# Designing a minibinder against manganese superoxide dismutase

The target is Superoxide dismutase [Mn] 1, an enzyme that converts superoxide into oxygen and hydrogen peroxide.

Target sequence: MAFELPKLPYAFDALEPHFDKETMEIHHDRHHNTYVTKLNAAVEGTDLESKSIEEIVANLDSVPANIQTAVRNNGGGHLNHSLFWELLSPNSEEKGTVVEKIKEQWGSLEEFKKEFADKAAARFGSGWAWLVVNNGQLEIVTTPNQDNPLTEGKTPILGLDVWEHAYYLKYQNKRPDYIGAFWNVVNWEKVDELYNATK

The site combines loop residues, including F124, S126, N145 and W163, with helical ones such as R30, H31, E164, H165 and Y168. The 78-residue binder meets it mainly through its first helix and first strand.

Starting binder: ELEEKIKEFVEEIKKAIEEYAKSKDVELLVPDVVIDEEDGKLIIRFESTFKDKNGEEYKRVYVFIINGDEYEFEFIYR

All structures and binding outcomes here are computed predictions, not measurements. Each mutant is made from, and compared with, the best design so far, called the parent sequence.

## V30S, V34E and F75Y

Q: Do V30S, V34E and F75Y together tend to improve or spoil binding?

A: They are predicted to spoil it badly. In the parent sequence, V30 rests against target H31 and H165, and V34 against target W163, while F75 has no steady contact. Losing nonpolar packing may matter, but the mutant cannot be placed reliably, and this combination cannot single out a cause.

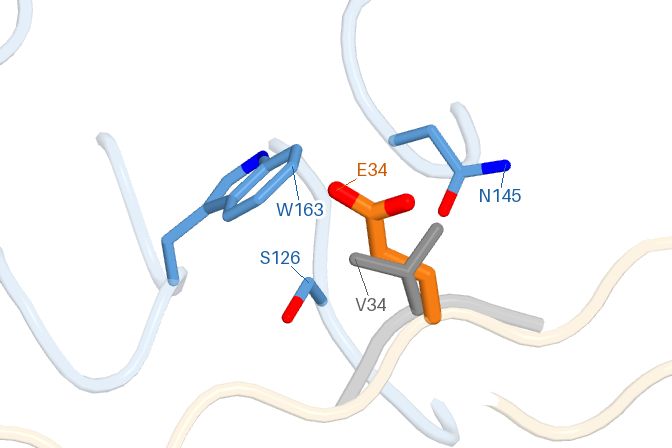
V34E overlaid on the parent pose near target S126, N145 and W163, with the old side chain gray, the new orange and target residues blue. Each close-up shows one of several predicted models, with close polar atoms joined by dashes; the text counts only contacts that most of the models share.

## V30S

Q: Is V30S alone likely to gain or lose affinity?

A: It is predicted to lose a great deal. Small, polar serine replaces the first-strand valine touching target H31 and H165, and no dependable pose emerges. In this background, that replacement alone is enough to do the damage.

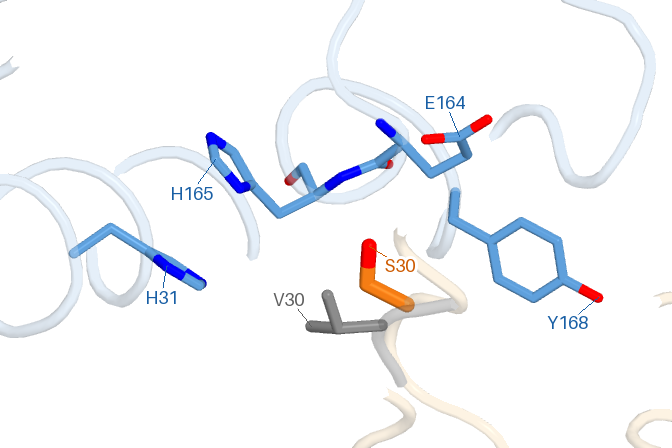
V30S overlaid on the parent pose near target H31, E164, H165 and Y168.

## V34E

Q: Does V34E alone reduce binding?

A: Yes, predicted binding falls. Glutamate keeps valine's contact with target W163 and also reaches N145. A charged group may suit that aromatic surface less well than valine does.

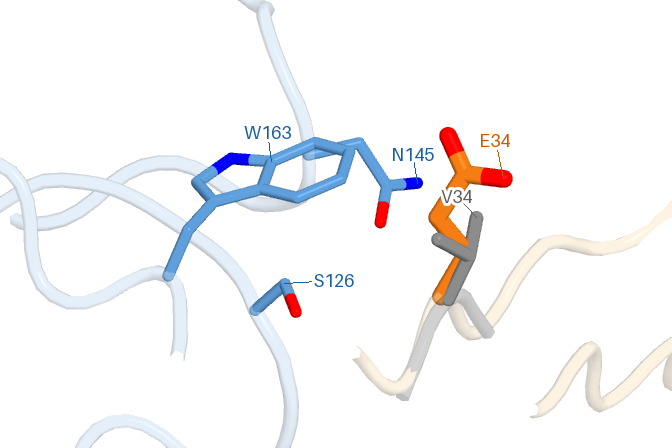
V34E beside target S126, N145 and W163.

## E18G, L28Y and V34T

Q: What happens when the binder carries E18G, L28Y and V34T?

A: Modelled binding deteriorates sharply, leaving the pose uncertain. Originally E18 hydrogen-bonds to target Y168, L28 lies against that same tyrosine, and V34 meets target W163. Glycine could loosen the helix, tyrosine adds bulk and threonine adds polarity, but their effects cannot be separated.

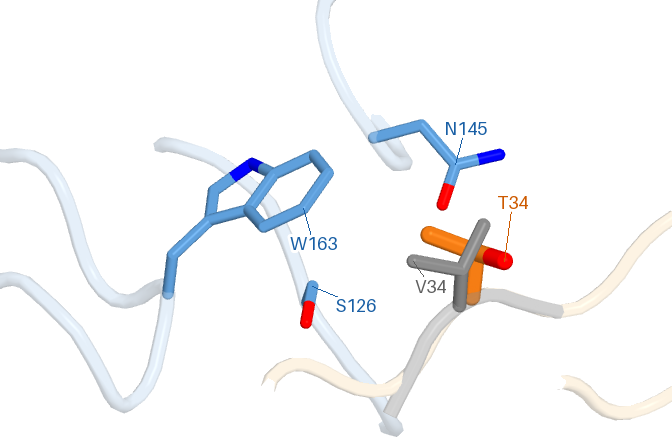
V34T overlaid on the parent pose near target S126, N145 and W163.

## P31M, I35M and T49V

Q: Are P31M, I35M and T49V bad news for binding?

A: Yes, predicted binding suffers. M31 retains proline's contact with target Y168, but trades packing against E164 for a backbone hydrogen bond with H165. M35 keeps its hold on target F124 and N145 and adds G125, while V49 grazes target R30. Elsewhere, binder V33 gains packing against target E164, and binder L29 loses target L169. These mixed changes offer no clear explanation.

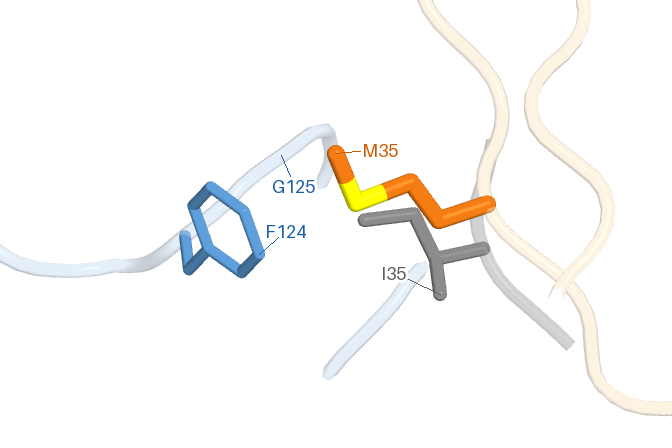
I35M beside target F124 and G125.

## K14R, D32A and D36E

Q: Would K14R, D32A and D36E improve or spoil binding?

A: They are expected to spoil it severely, with no trustworthy pose. In the parent sequence, K14 forms a salt bridge with target E164, D32 hydrogen-bonds to target H165 and the E164 backbone, and D36 bonds to target N145. Alanine cannot make side-chain hydrogen bonds, so D32A is a plausible but unproven culprit.

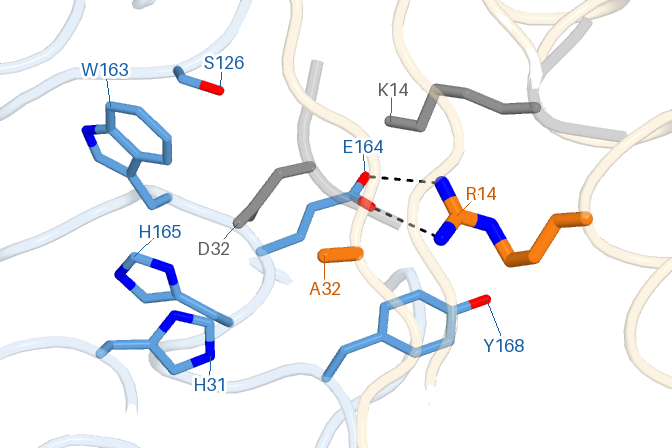
D32A and K14R near target W163, E164, H165 and Y168.

## I6Y

Q: Should the I6Y mutant gain or lose affinity?

A: A large loss is predicted. I6, in the first helix, sits against target F124. The larger tyrosine may not fit there, though no reliable complex is available to confirm this.

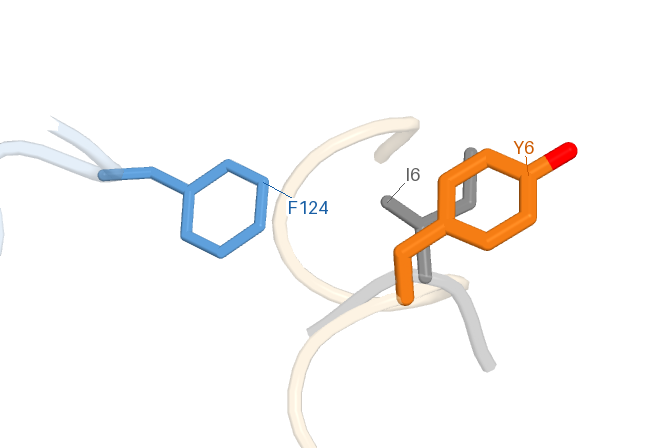
I6Y overlaid on the parent pose near target F124.

## E18F

Q: Does E18F weaken binding?

A: Yes, computed binding weakens. This helix position exchanges its hydrogen bond to target Y168 for packing against Q172. Binder I35 gains target G125, while binder L29 loses target L169. The new packing apparently fails to repay the losses.

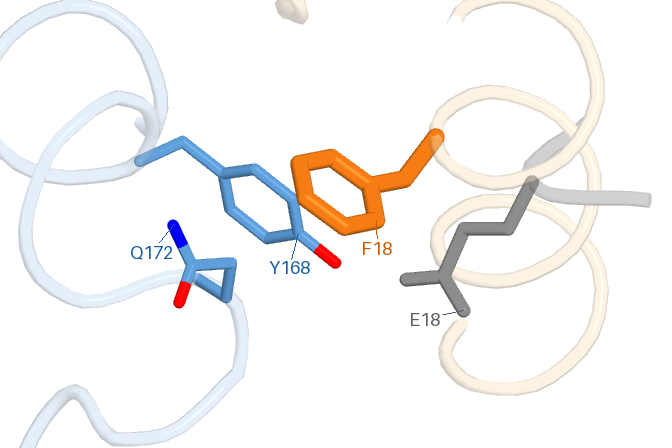
E18F beside target Y168 and Q172.

## K7E, V33A and E57R

Q: How does binding respond to K7E, V33A and E57R?

A: It is predicted to deteriorate. E7 still touches target F124, and A33 preserves the backbone bonds to target S126 and E164. On the third strand, position 57 swaps its salt bridge with target R30 for one with E22, and now lies against I26 and R30. Repulsion between the two arginines may contribute.

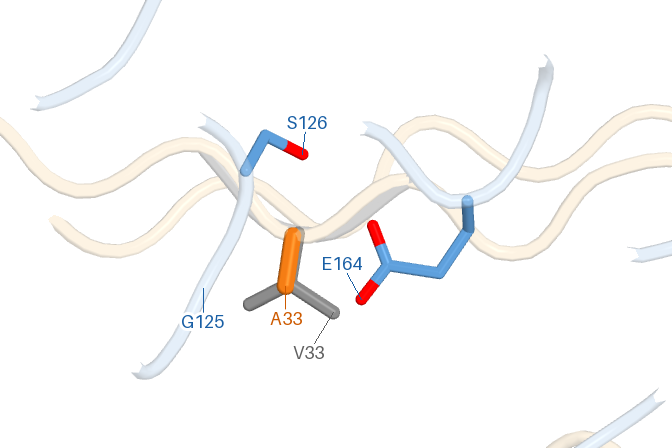
V33A beside target G125, S126 and E164.

## V30R

Q: Is V30R bad news for binding?

A: Yes, predicted binding suffers greatly, and the binder finds no convincing placement. Long, charged arginine may be hard to accommodate where valine meets target H31 and H165.

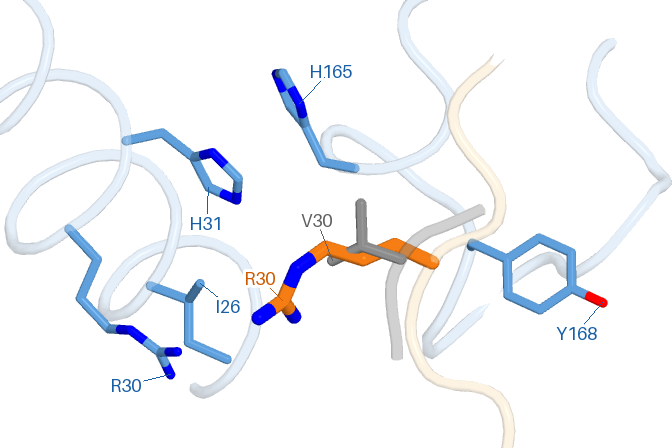
V30R among target I26, R30, H31, H165 and Y168.

## I35A

Q: Does I35A tend to improve or spoil binding?

A: It spoils modelled binding badly, leaving no settled pose. I35, on the first strand, presses against target F124 and bonds through its backbone to N145. Alanine could still offer that backbone, so lost hydrophobic packing is the likelier cause.

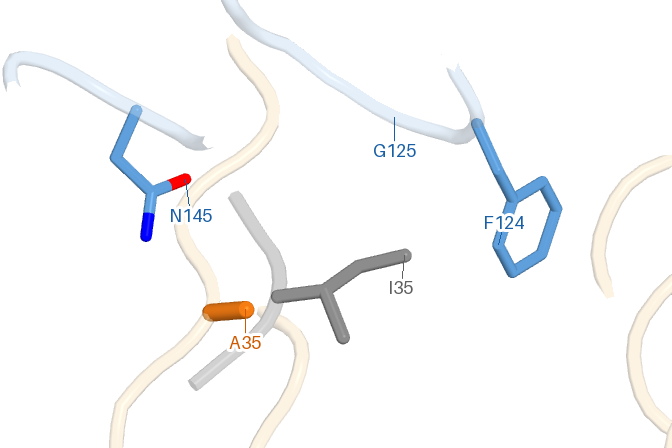
I35A overlaid on the parent pose near target F124, G125 and N145.

## V30S, K59E and E74K

Q: Is a mutant with V30S, K59E and E74K likely to gain or lose affinity?

A: A large gain is predicted, and it becomes the parent sequence. S30 keeps valine's contact with target H165 but loses H31. Binder L29 gains target I26, and packing against target E164 shifts from binder P31 to V33. Positions 59 and 74, on the third and fourth strands, make no steady target contact before or after.

Since V30S alone is strongly unfavorable, one or both charge reversals must change the outcome. The contacts do not show how, though an effect on the binder's own fold is possible.

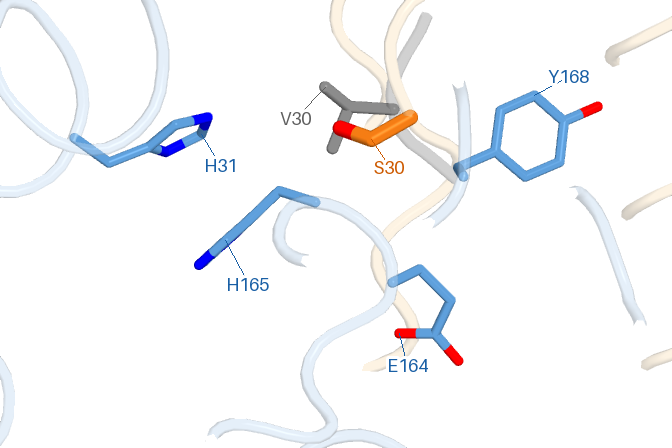
V30S beside target H31, E164, H165 and Y168.

## K7F

Q: Does K7F reduce binding?

A: No, predicted binding holds about level, and the parent sequence keeps K7. Both side chains reach from the first helix to target F124, suggesting that lysine's hydrocarbon stem serves as well as a ring.

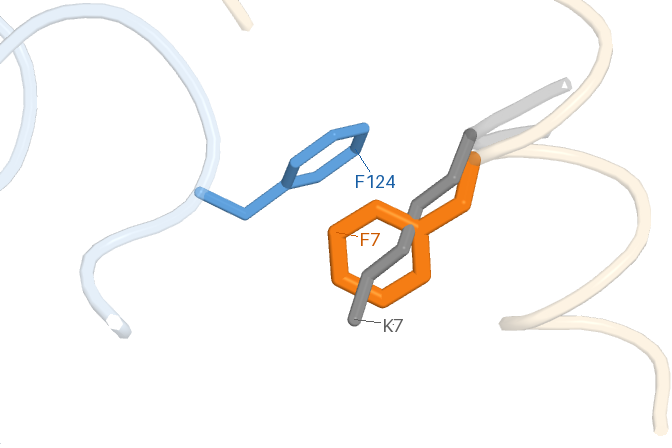
K7F beside target F124.

## V33Q, E47L and E59Y

Q: What happens to binding with V33Q, E47L and E59Y?

A: It is expected to deteriorate steeply, and the pose becomes uncertain. V33 nestles against target G125 and E164 while pairing backbones with S126. E47 only brushes target W163, and E59 has no steady contact. Glutamine might disturb that snug pairing, but the other replacements could also matter.

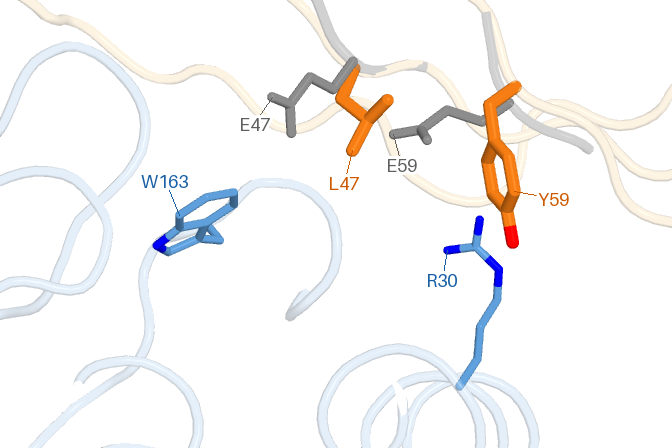
E59Y and E47L overlaid on the parent pose near target R30 and W163.

## P31M, I35Q and T49V

Q: Do P31M, I35Q and T49V spell trouble for binding?

A: Yes, computed binding suffers heavily, with no reliable pose. Beforehand, P31 touches target Y168, I35 meets target F124, and T49 skims target R30 and H31. The milder loss for the similar I35M combination suggests that position 35 prefers a nonpolar side chain, although the parent sequences differ.

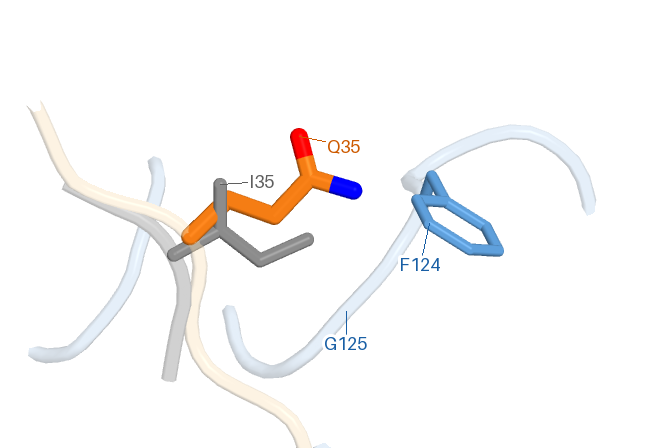
I35Q overlaid on the parent pose near target F124 and G125.

## T49L

Q: Would T49L improve or spoil binding?

A: It is predicted to improve it, and joins the parent sequence. Where this second-strand threonine hardly reaches target R30 and H31, leucine packs against R30, plausibly along its hydrocarbon stem. Binder P31 also regains target E164, while binder D36 loses its hydrogen bond to target N145.

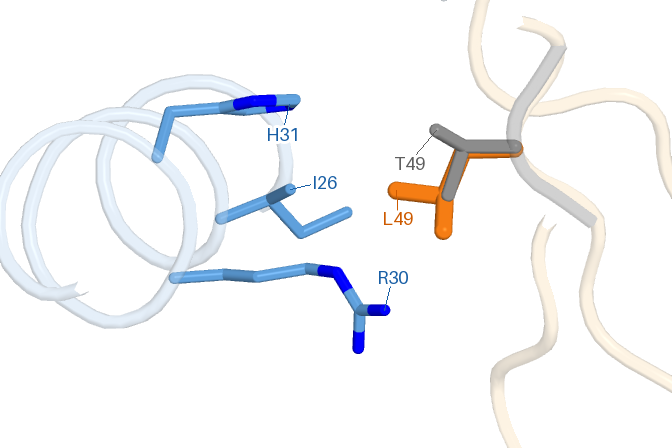
T49L beside target I26, R30 and H31.

## What this target wants from a binder

The best design carries V30S, T49L, K59E and E74K, and is predicted to bind far better than the start.

Final binder: ELEEKIKEFVEEIKKAIEEYAKSKDVELLSPDVVIDEEDGKLIIRFESLFKDKNGEEYERVYVFIINGDEYEFKFIYR

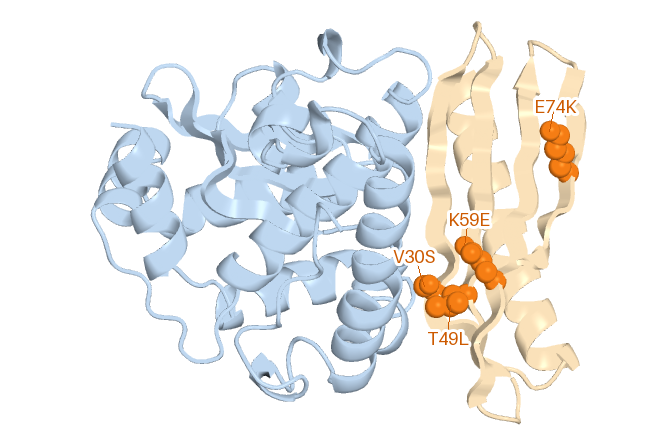
The final complex, with the target pale blue, the binder pale orange and the replaced side chains as orange spheres.

The predictions favor an interface carried by binder positions 28 to 35. Nonpolar L28 and P31 cover target Y168, V34 covers target W163, and I35 covers target F124. Binder D32 supplies hydrogen bonds, and V33 pairs backbones with target S126. In the binder's helix, they favor keeping I6, positive K14 opposite target E164, and hydrogen-bonding E18 opposite target Y168, while position 7 accepts lysine or phenylalanine. Near target R30, they favor leucine at 49 and probably an acidic residue at 57.

Replacements to avoid include tyrosine at 6, phenylalanine at 18, arginine at 30, glutamate at 34 and alanine at 35. Serine at 30 is favored only in the company of K59E and E74K, so residues without steady target contacts deserve attention too.